A two-helix minibinder against apolipoprotein D

The starting design was a 70-residue minibinder of two helices, lying against apolipoprotein D from Labrus bergylta. All structures and binding outcomes here were computed by a prediction model, not measured.

Target sequence: SFYFLDLCPKAAVQENFDAARYLGKWYDIQRLPHSFQKGECCTATYSLKSPGVIGVMNQELLADGTINSISGSAWAKDASEPAKLLVSFFEFSPPASYWVLSTDYDNYSLVYSCTDLGVAHVEFAWIMSRQPTLSEETLEDLHSTLMSIGVKVEKLLTTNQDPALCSAM

Starting binder: NRELRELYERQRRQLYRSHGEKMRRYREFLRKSKGNKEAFEYAKRIIAFMEREFRELMREFEEDFERALR

Predicted starting complex, target first:
């Protein structure tokens, strides 16, 4: 019986993922809700920290006008699966999964994170762009990909990237 | 219905066990981060998030069990 055999999906990831082309700044466009993100204008910036290790800097604009930053590292758990990364921000913190499902490097990135609980799973997702906006056509394509692996796209929240608010980011 | 109840009881135990194992790691992170305000606040937020997610999961699990009994 499959009463609650709801494990993490076997999602296809970006073929031949090239971390070097993925570096730089990404704007968060849509995400599944979680309590970590308290602000708007969210961005993630990736850099080469050392061979095989990506530096991560996530920023957000808080309601009080201050910029909140957190820095960490990302790396491939298995070098033969470069699109399946682990991310950690603090010593002793368990790393989180970061799967690049699809990216064209110059425009969009679709990221998925999932944790199995034996008979169920907990998941998160991000749609990011090299620009503060992303075309409706691209969003629809990415939503279709998320739906194909069982994600409820109606739960996605839009991040405010309005230039009038986010000019300092 | 006995076999169905036994199946759901096993799955329920597995969910609580998996959640407990995961939470122990984050609670250890919380303890070890007391000397680092940024890490401590981050650990608190992760723990709160995971507890909310688990509560929602268990609500859905129990609703599914009720549906299966019908």
């Amino acid at each position: 019986s499959f009463y609650f055999l709801d494990l993490c999906p076997k999602a296809a990831v970006q073929e031949n993922f090239d971390a070097a082309r993925y570096l730089g700044k990404w704007y968060d466009i849509q995400r599944l809700p979680h309590s970590f993100q308290k602000g708007e204008c969210c961005t993630a910036t990736y850099s080469l920290k050392s061979p095989g290790v990506i530096g991560v800097m996530n920023q957000e604009l808080l309601a009080d006008g201050t910029i909140n930053s957190i820095s960490g590292s990302a790396w491939a758990k298995d070098a033969s699966e470069p699109a399946k990364l682990l991310v950690s921000f603090f010593e002793f913190s368990p790393p989180a999964s970061y799967w690049v499902l699809s990216t064209d490097y110059d425009n969009y990135s679709l990221v998925y994170s999932c944790t199995d609980l034996g008979v169920a799973h907990v998941e998160f997702a991000w749609i990011m762009s090299r620009q503060p906006t992303l075309s409706e056509e691209t969003l629809e394509d990415l939503h279709s990909t998320l739906m194909s692996i069982g994600v409820k796209v109606e739960k996605l929240l839009t991040t405010n990237q309005d230039p009038a608010l986010c000019s300092a980011m | 219905n006995r076999e169905l109840r036994e199946l759901y009881e096993r799955q329920r135990r597995q969910l609580y066990r998996s959640h407990g194992e995961k939470m122990r790691r984050y609670r250890e992170f919380l303890r070890k981060s007391k000397g680092n305000k940024e890490a401590f606040e981050y650990a608190k937020r992760i723990i709160a998030f995971m507890e909310r997610e688990f509560r929602e999961l268990m609500r859905e699990f129990e609703e599914d069990f009720e549906r299966a009994l019908r």

The binder sat mostly on target loops. Its Phe29, Ala39 and Tyr42 gathered around target Phe90, while its Arg45, Ile46 and Phe49 met target His34 to Phe36. Its first helix ran along target Leu117 to Val119, and both ends of its chain lay by target Tyr3 and Phe4. Each mutant was built on the best design so far, called the reference, and every edit refers to the binder.

Modelling of p.Glu38Phe/p.Ile46Trp against the target placed it far below the reference. No reliable pose emerged. Binder Glu38 had rested on target Phe90 and binder Ile46 on target Phe36, so two bulky rings may have crowded these sites, though neither edit could be blamed alone.

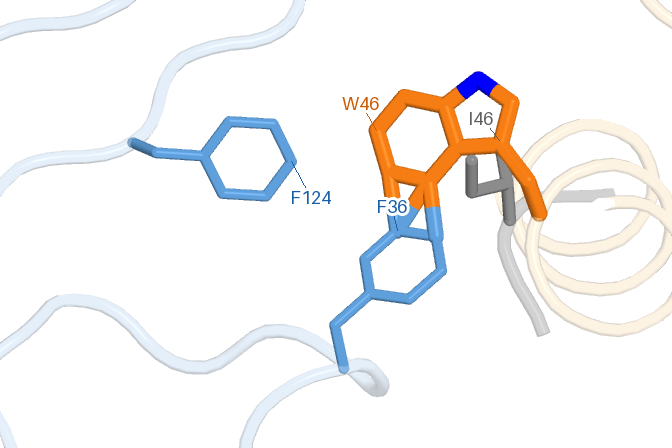
The p.Ile46Trp edit near target Phe36 and Phe124, with the old side chain gray, the new one orange and target residues blue. Here and below, any dashes link polar atoms that lie close in one sampled model; the text counts only contacts that most of the models share.

With p.Phe29Trp/p.Arg52Lys, the binder was predicted to grip the target less well. Tryptophan kept phenylalanine's contacts with target Phe90 and Phe92 to Pro94, but lysine lost arginine's hydrogen bond to target Ser35. That loss, or a poorer fit of the larger ring, could have been responsible.

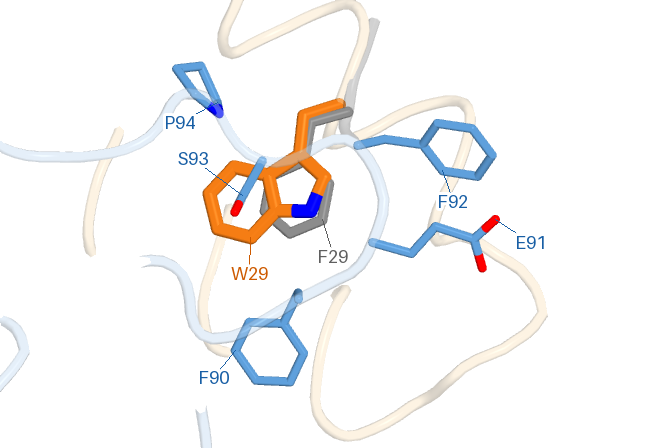
The p.Phe29Trp edit beside target Phe90 to Pro94.

Introducing p.Glu53Asp/p.Asp64Gln left the predicted affinity about the same. Binder residue 53 still only grazed target Val122, and residue 64 still leaned on target Phe4, suggesting that its charge mattered little.

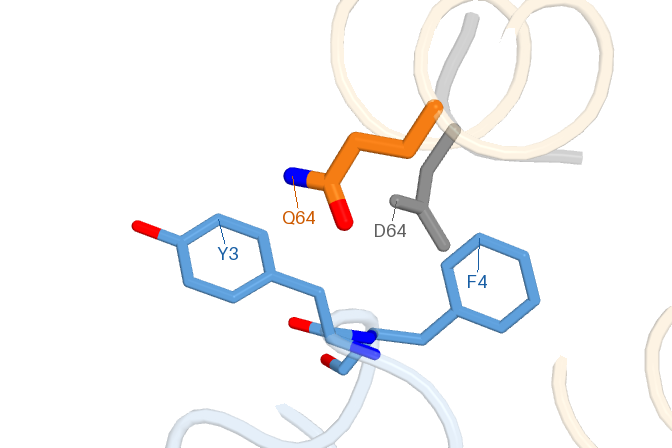
The p.Asp64Gln edit near target Tyr3 and Phe4.

When p.Tyr8Gln/p.Ile46Thr was introduced, modelled binding held steady. Glutamine gave up the tyrosine's contacts with target Tyr3 and Phe4, while the smaller threonine still reached target Phe36. The ring at binder position 8 seemed dispensable, though new contact between binder Phe65 and target Phe2 may have compensated.

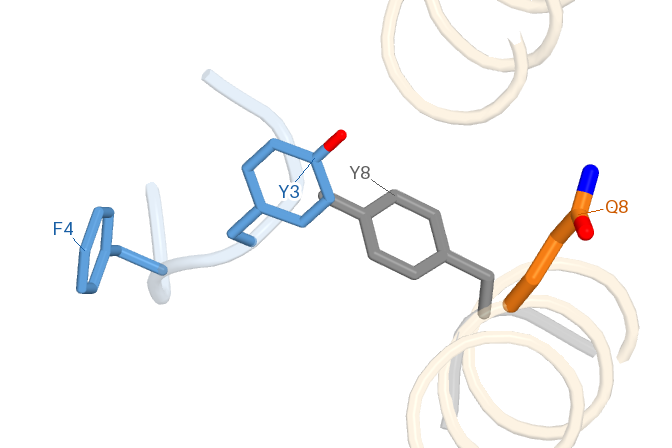
The p.Tyr8Gln edit near target Tyr3 and Phe4.

The p.Ala39Ile/p.Phe61Tyr mutant's predicted grip was far looser than before, and it had no trustworthy pose. Binder Ala39 had sat against target Phe90, where a branched side chain might not fit. The hydroxyl added at position 61, next to target Phe4, was another possible cause.

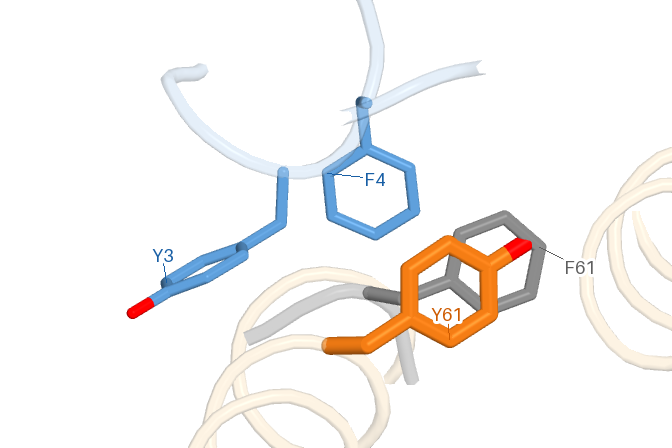
The p.Phe61Tyr edit near target Tyr3 and Phe4.

Against the target, the p.Tyr26Met/p.Leu57Lys form was predicted to perform worse than the reference. Methionine kept the contact with target Pro94, but residue 57 moved from target Ala120 to Val119 as the whole pose shifted. A charged lysine plausibly suited this nonpolar loop less well than leucine.

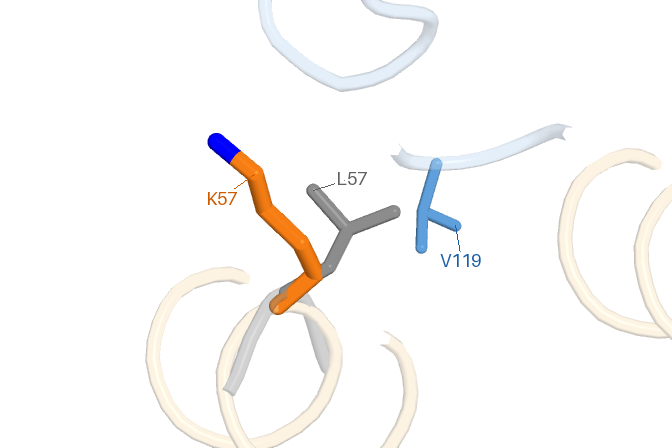
The p.Leu57Lys edit near target Val119, with the old binder laid onto the new pose.

Modelling put p.Phe29Tyr/p.Glu38Ile far below the reference, with no dependable placement on the target. Both original side chains had touched target Phe90. An added hydroxyl at binder position 29 or a branched residue at 38 may have disturbed that cluster.

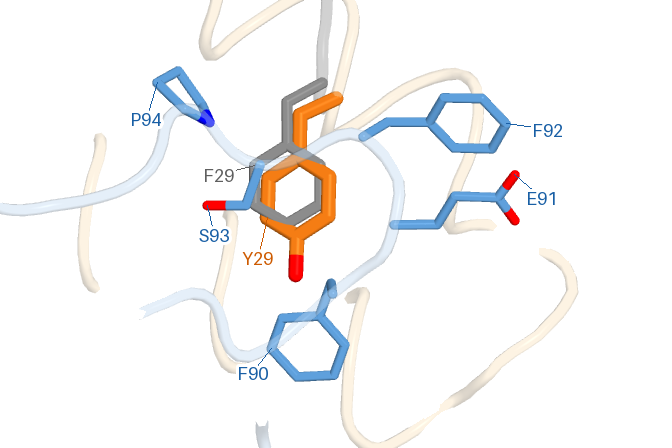
The p.Phe29Tyr edit beside target Phe90 to Pro94.

With p.Ser18Asn/p.Asp64Glu, the binder was expected to hold the target about as well as before. Asparagine preserved serine's hydrogen bond to the backbone of target Leu117, and residue 64 traded target Phe4 for Phe2. Both edits largely conserved the original chemistry.

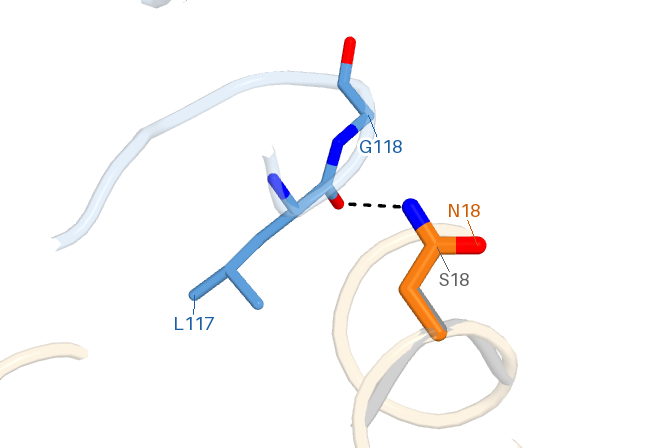
The p.Ser18Asn edit beside target Leu117 and Gly118.

Introducing p.Phe29Leu/p.Ala39Gln/p.Tyr42Leu/p.Phe49Ile sharply lowered the predicted affinity and left no credible pose. The edits removed aromatic rings facing target Phe90, Ile70 and His34, and enlarged the alanine beside target Phe90. Too much changed to single out a cause.

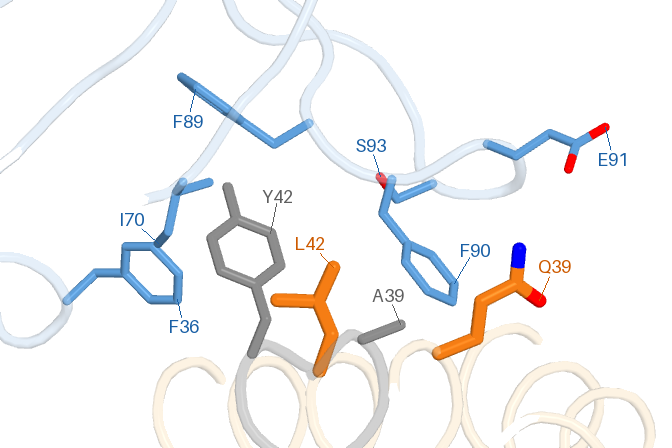
The p.Tyr42Leu and p.Ala39Gln edits near target Phe36, Ile70, Phe89 and Phe90.

When p.Gln14Leu/p.Arg45Tyr was introduced, computed binding declined. Tyrosine kept arginine's contact with target Phe36 and added a hydrogen bond to target Ser35. However, the pose shifted, residue 14 left target Gly118, and binder Ser18 stopped packing against target Leu117. The local gain apparently did not cover these losses.

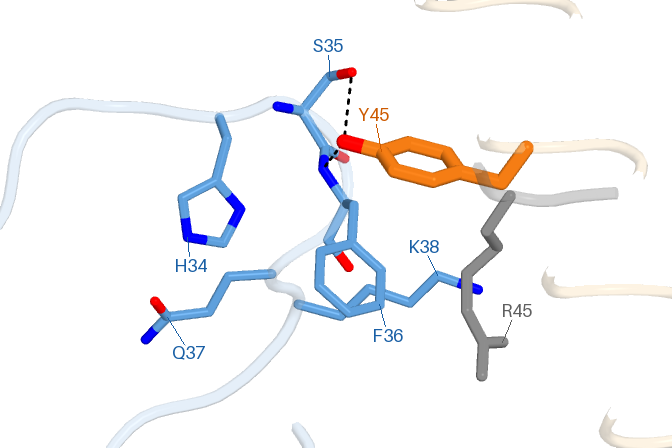
The p.Arg45Tyr edit beside target His34 to Lys38.

The p.Leu4Phe/p.Glu38Arg mutant's modelled grip was no tighter or looser than before. Binder residue 4 moved from target Tyr3 to Phe2. Arginine stayed on target Phe90 and hydrogen-bonded to the backbone of target Ser69, so position 38 evidently tolerated a reversal of charge.

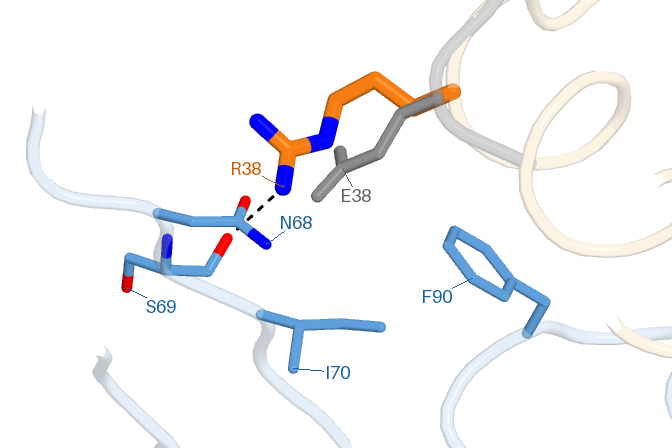
The p.Glu38Arg edit near target Ser69, Ile70 and Phe90.

The p.Arg25Leu/p.Glu38Asp form was predicted to perform on a par with the reference. Binder residue 25 only brushed target Pro94 in either version, and the shorter aspartate still reached target Phe90. Position 38 had now accepted charged residues of quite different lengths.

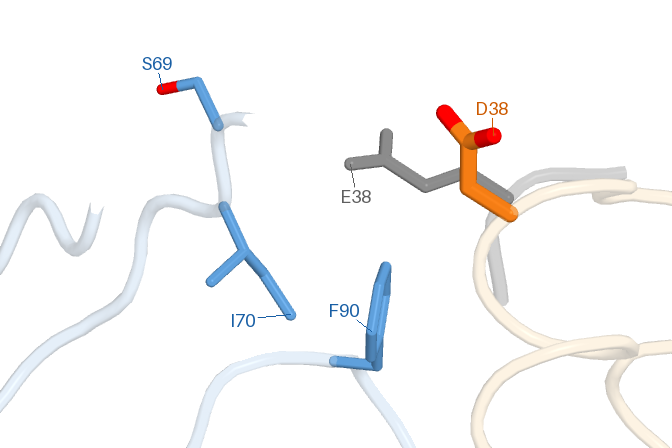
The p.Glu38Asp edit near target Ser69, Ile70 and Phe90.

Modelling of p.Glu53Ile/p.Asp64Glu placed it above the reference, and both edits were carried forward. The contacts did not explain the gain: residue 53 still skimmed target Val122, residue 64 stayed on target Phe4, and the first helix let go of target Tyr3. Since p.Asp64Glu had already appeared in a neutral mutant, removing a charge near the nonpolar valine was the likelier, though unproven, reason.

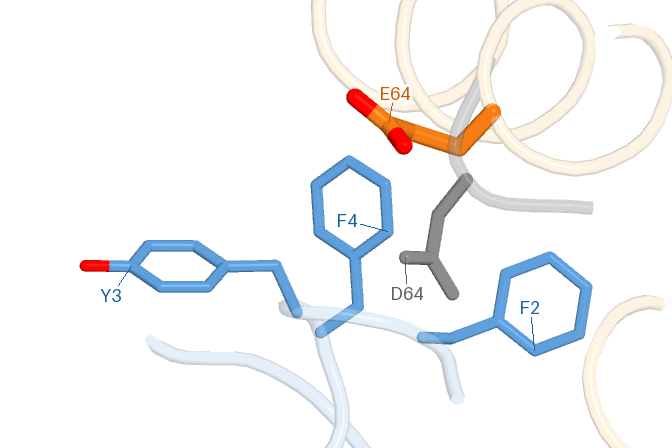
The p.Asp64Glu edit near target Phe2, Tyr3 and Phe4.

With p.Lys22Asn/p.Tyr42Leu, the binder was predicted to grip far worse than the new reference. Asparagine lost lysine's packing against target Thr115 and Leu117, while leucine kept target Phe36 and Phe90 but no longer reached Ile70. Both shorter side chains probably left gaps.

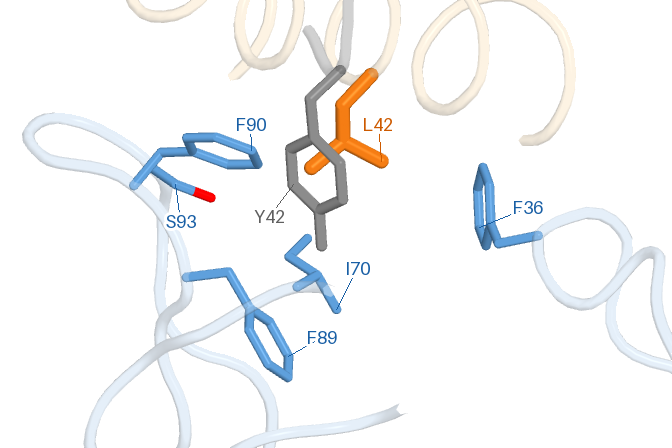
The p.Tyr42Leu edit near target Phe36, Ile70, Phe89 and Phe90.

Introducing p.Gln11Tyr/p.Ser18Asn raised the predicted affinity, and this mutant became the reference. Glutamine had touched only target Val119, whereas tyrosine also reached target Phe2 and Leu5. Asparagine added target Gly118 to the Leu117 contact. The ring spanning nonpolar residues was the more plausible contributor, as p.Ser18Asn had earlier been part of a neutral pair.

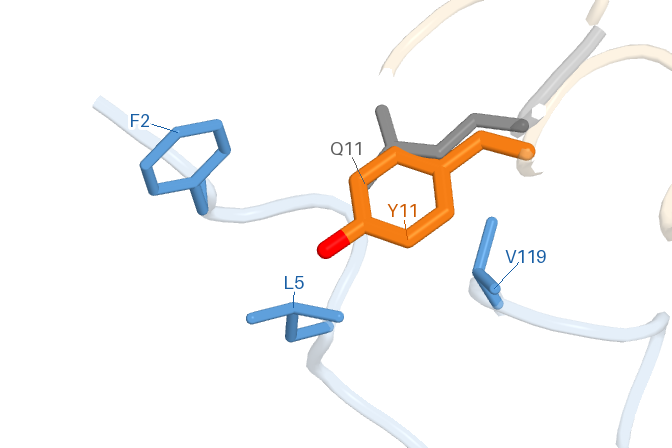
The p.Gln11Tyr edit beside target Phe2, Leu5 and Val119.

When p.Gln14Ile/p.His19Asn/p.Ile46Tyr/p.Arg52Glu was introduced, modelled binding improved, and all four edits were kept. Isoleucine extended the contact with target Val119 to Gly118, and asparagine came just within reach of target Leu117. Tyrosine stayed on target Phe36, and glutamate hydrogen-bonded to target Ser35, which arginine had only grazed in the reference. Binder Asn18 also bonded to the backbone of target Leu117. Better packing and hydrogen bonding may both have helped, but no edit was tested alone.

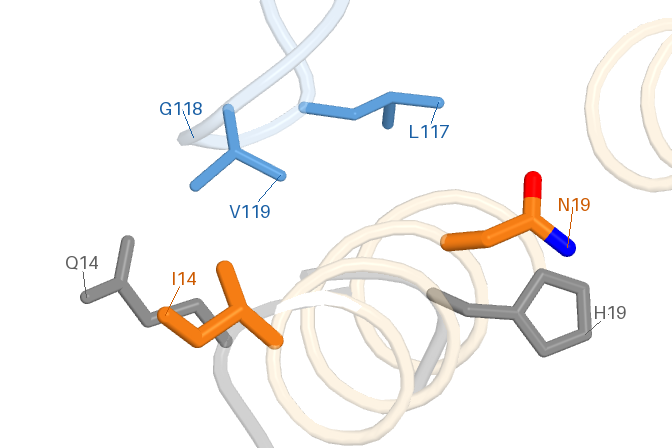
The p.Gln14Ile and p.His19Asn edits beside target Leu117, Gly118 and Val119.

The p.Leu15Phe/p.Tyr42His/p.Phe49Met/p.Phe65Tyr mutant's predicted grip was much looser than the reference's. Binder residue 15 kept its partners, but histidine lost target Ile70 and Phe89, methionine lost target His34, Phe36 and Phe124, and residue 65 left target Phe2. Thinner packing among the target's aromatic residues was a likely cause.

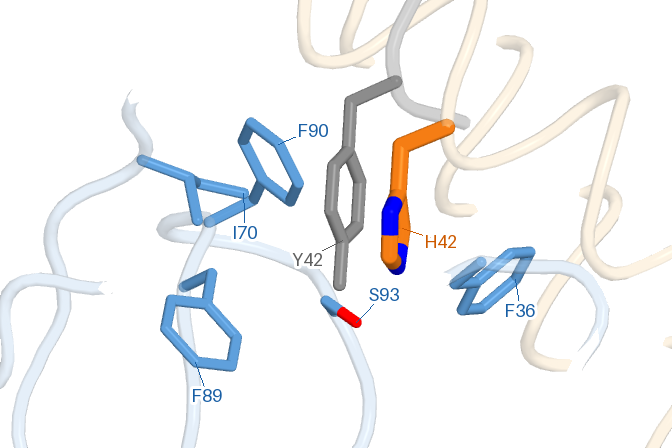
The p.Tyr42His edit near target Phe36, Ile70, Phe89 and Phe90.

Against the target, the p.Phe29Gln/p.Phe49Leu form was predicted to fare far worse than the reference. Glutamine retained target Phe92 but lost Phe90, Ser93 and Pro94, and leucine fell short of target Phe124. Neither seemed able to replace a broad, nonpolar ring.

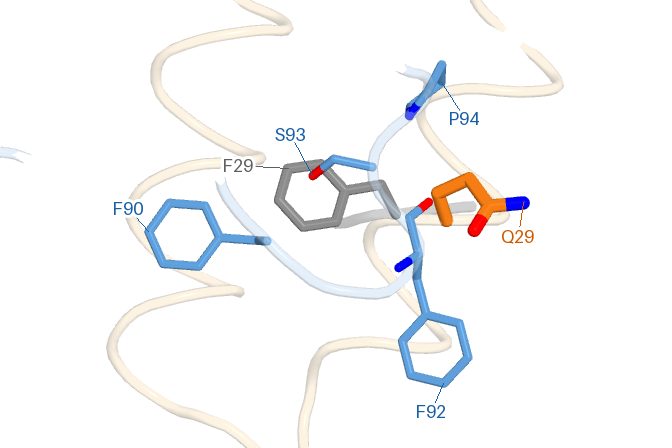
The p.Phe29Gln edit beside target Phe90, Phe92, Ser93 and Pro94.

The best design overall therefore carried p.Gln11Tyr/p.Gln14Ile/p.Ser18Asn/p.His19Asn/p.Ile46Tyr/p.Arg52Glu/p.Glu53Ile/p.Asp64Glu. It was predicted to bind far better than the starting design, with a confidently modelled interface.

Final binder: NRELRELYERYRRILYRNNGEKMRRYREFLRKSKGNKEAFEYAKRYIAFMEEIFRELMREFEEEFERALR

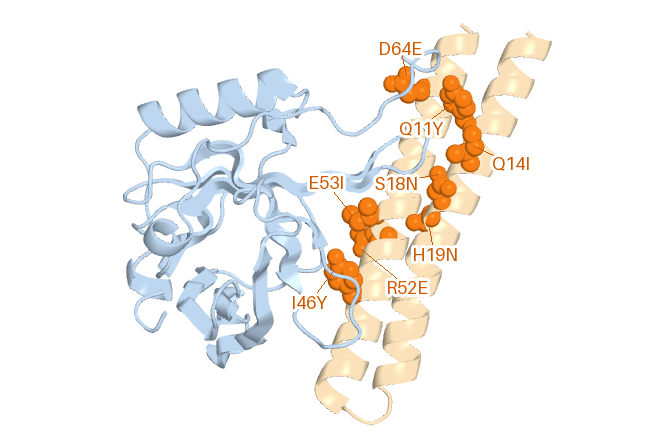
The final complex, with the target pale blue, the binder pale orange and side chains that differ from the start as orange spheres.

The predictions favored a binder that covered this target's nonpolar loops with well-fitted rings. The core appeared to be binder Phe29 against target Phe90 and Phe92 to Pro94, binder Tyr42 against target Phe36, Ile70, Phe89 and Phe90, and binder Phe49 against target His34 to Phe36 and Phe124. Every mutant that replaced one of these lost ground, even with another aromatic residue, although each carried other edits too.

Around that core, the favored design had tyrosines at binder positions 11 and 46, and isoleucines at 14 and 53, the latter finally resting on target Val122 and Phe124. Polar residues suited positions 18 and 52, where they could hydrogen-bond to the backbone of target Leu117 and to target Ser35. Position 64 and the contacts with target Tyr3 were forgiving, and position 38 accepted either charge.

On the more tentative evidence of combined edits, the predictions argued against enlarging binder Ala39, placing a bulky nonpolar residue at 38 or tryptophan at 46, shortening Lys22, or putting a positive charge at 57.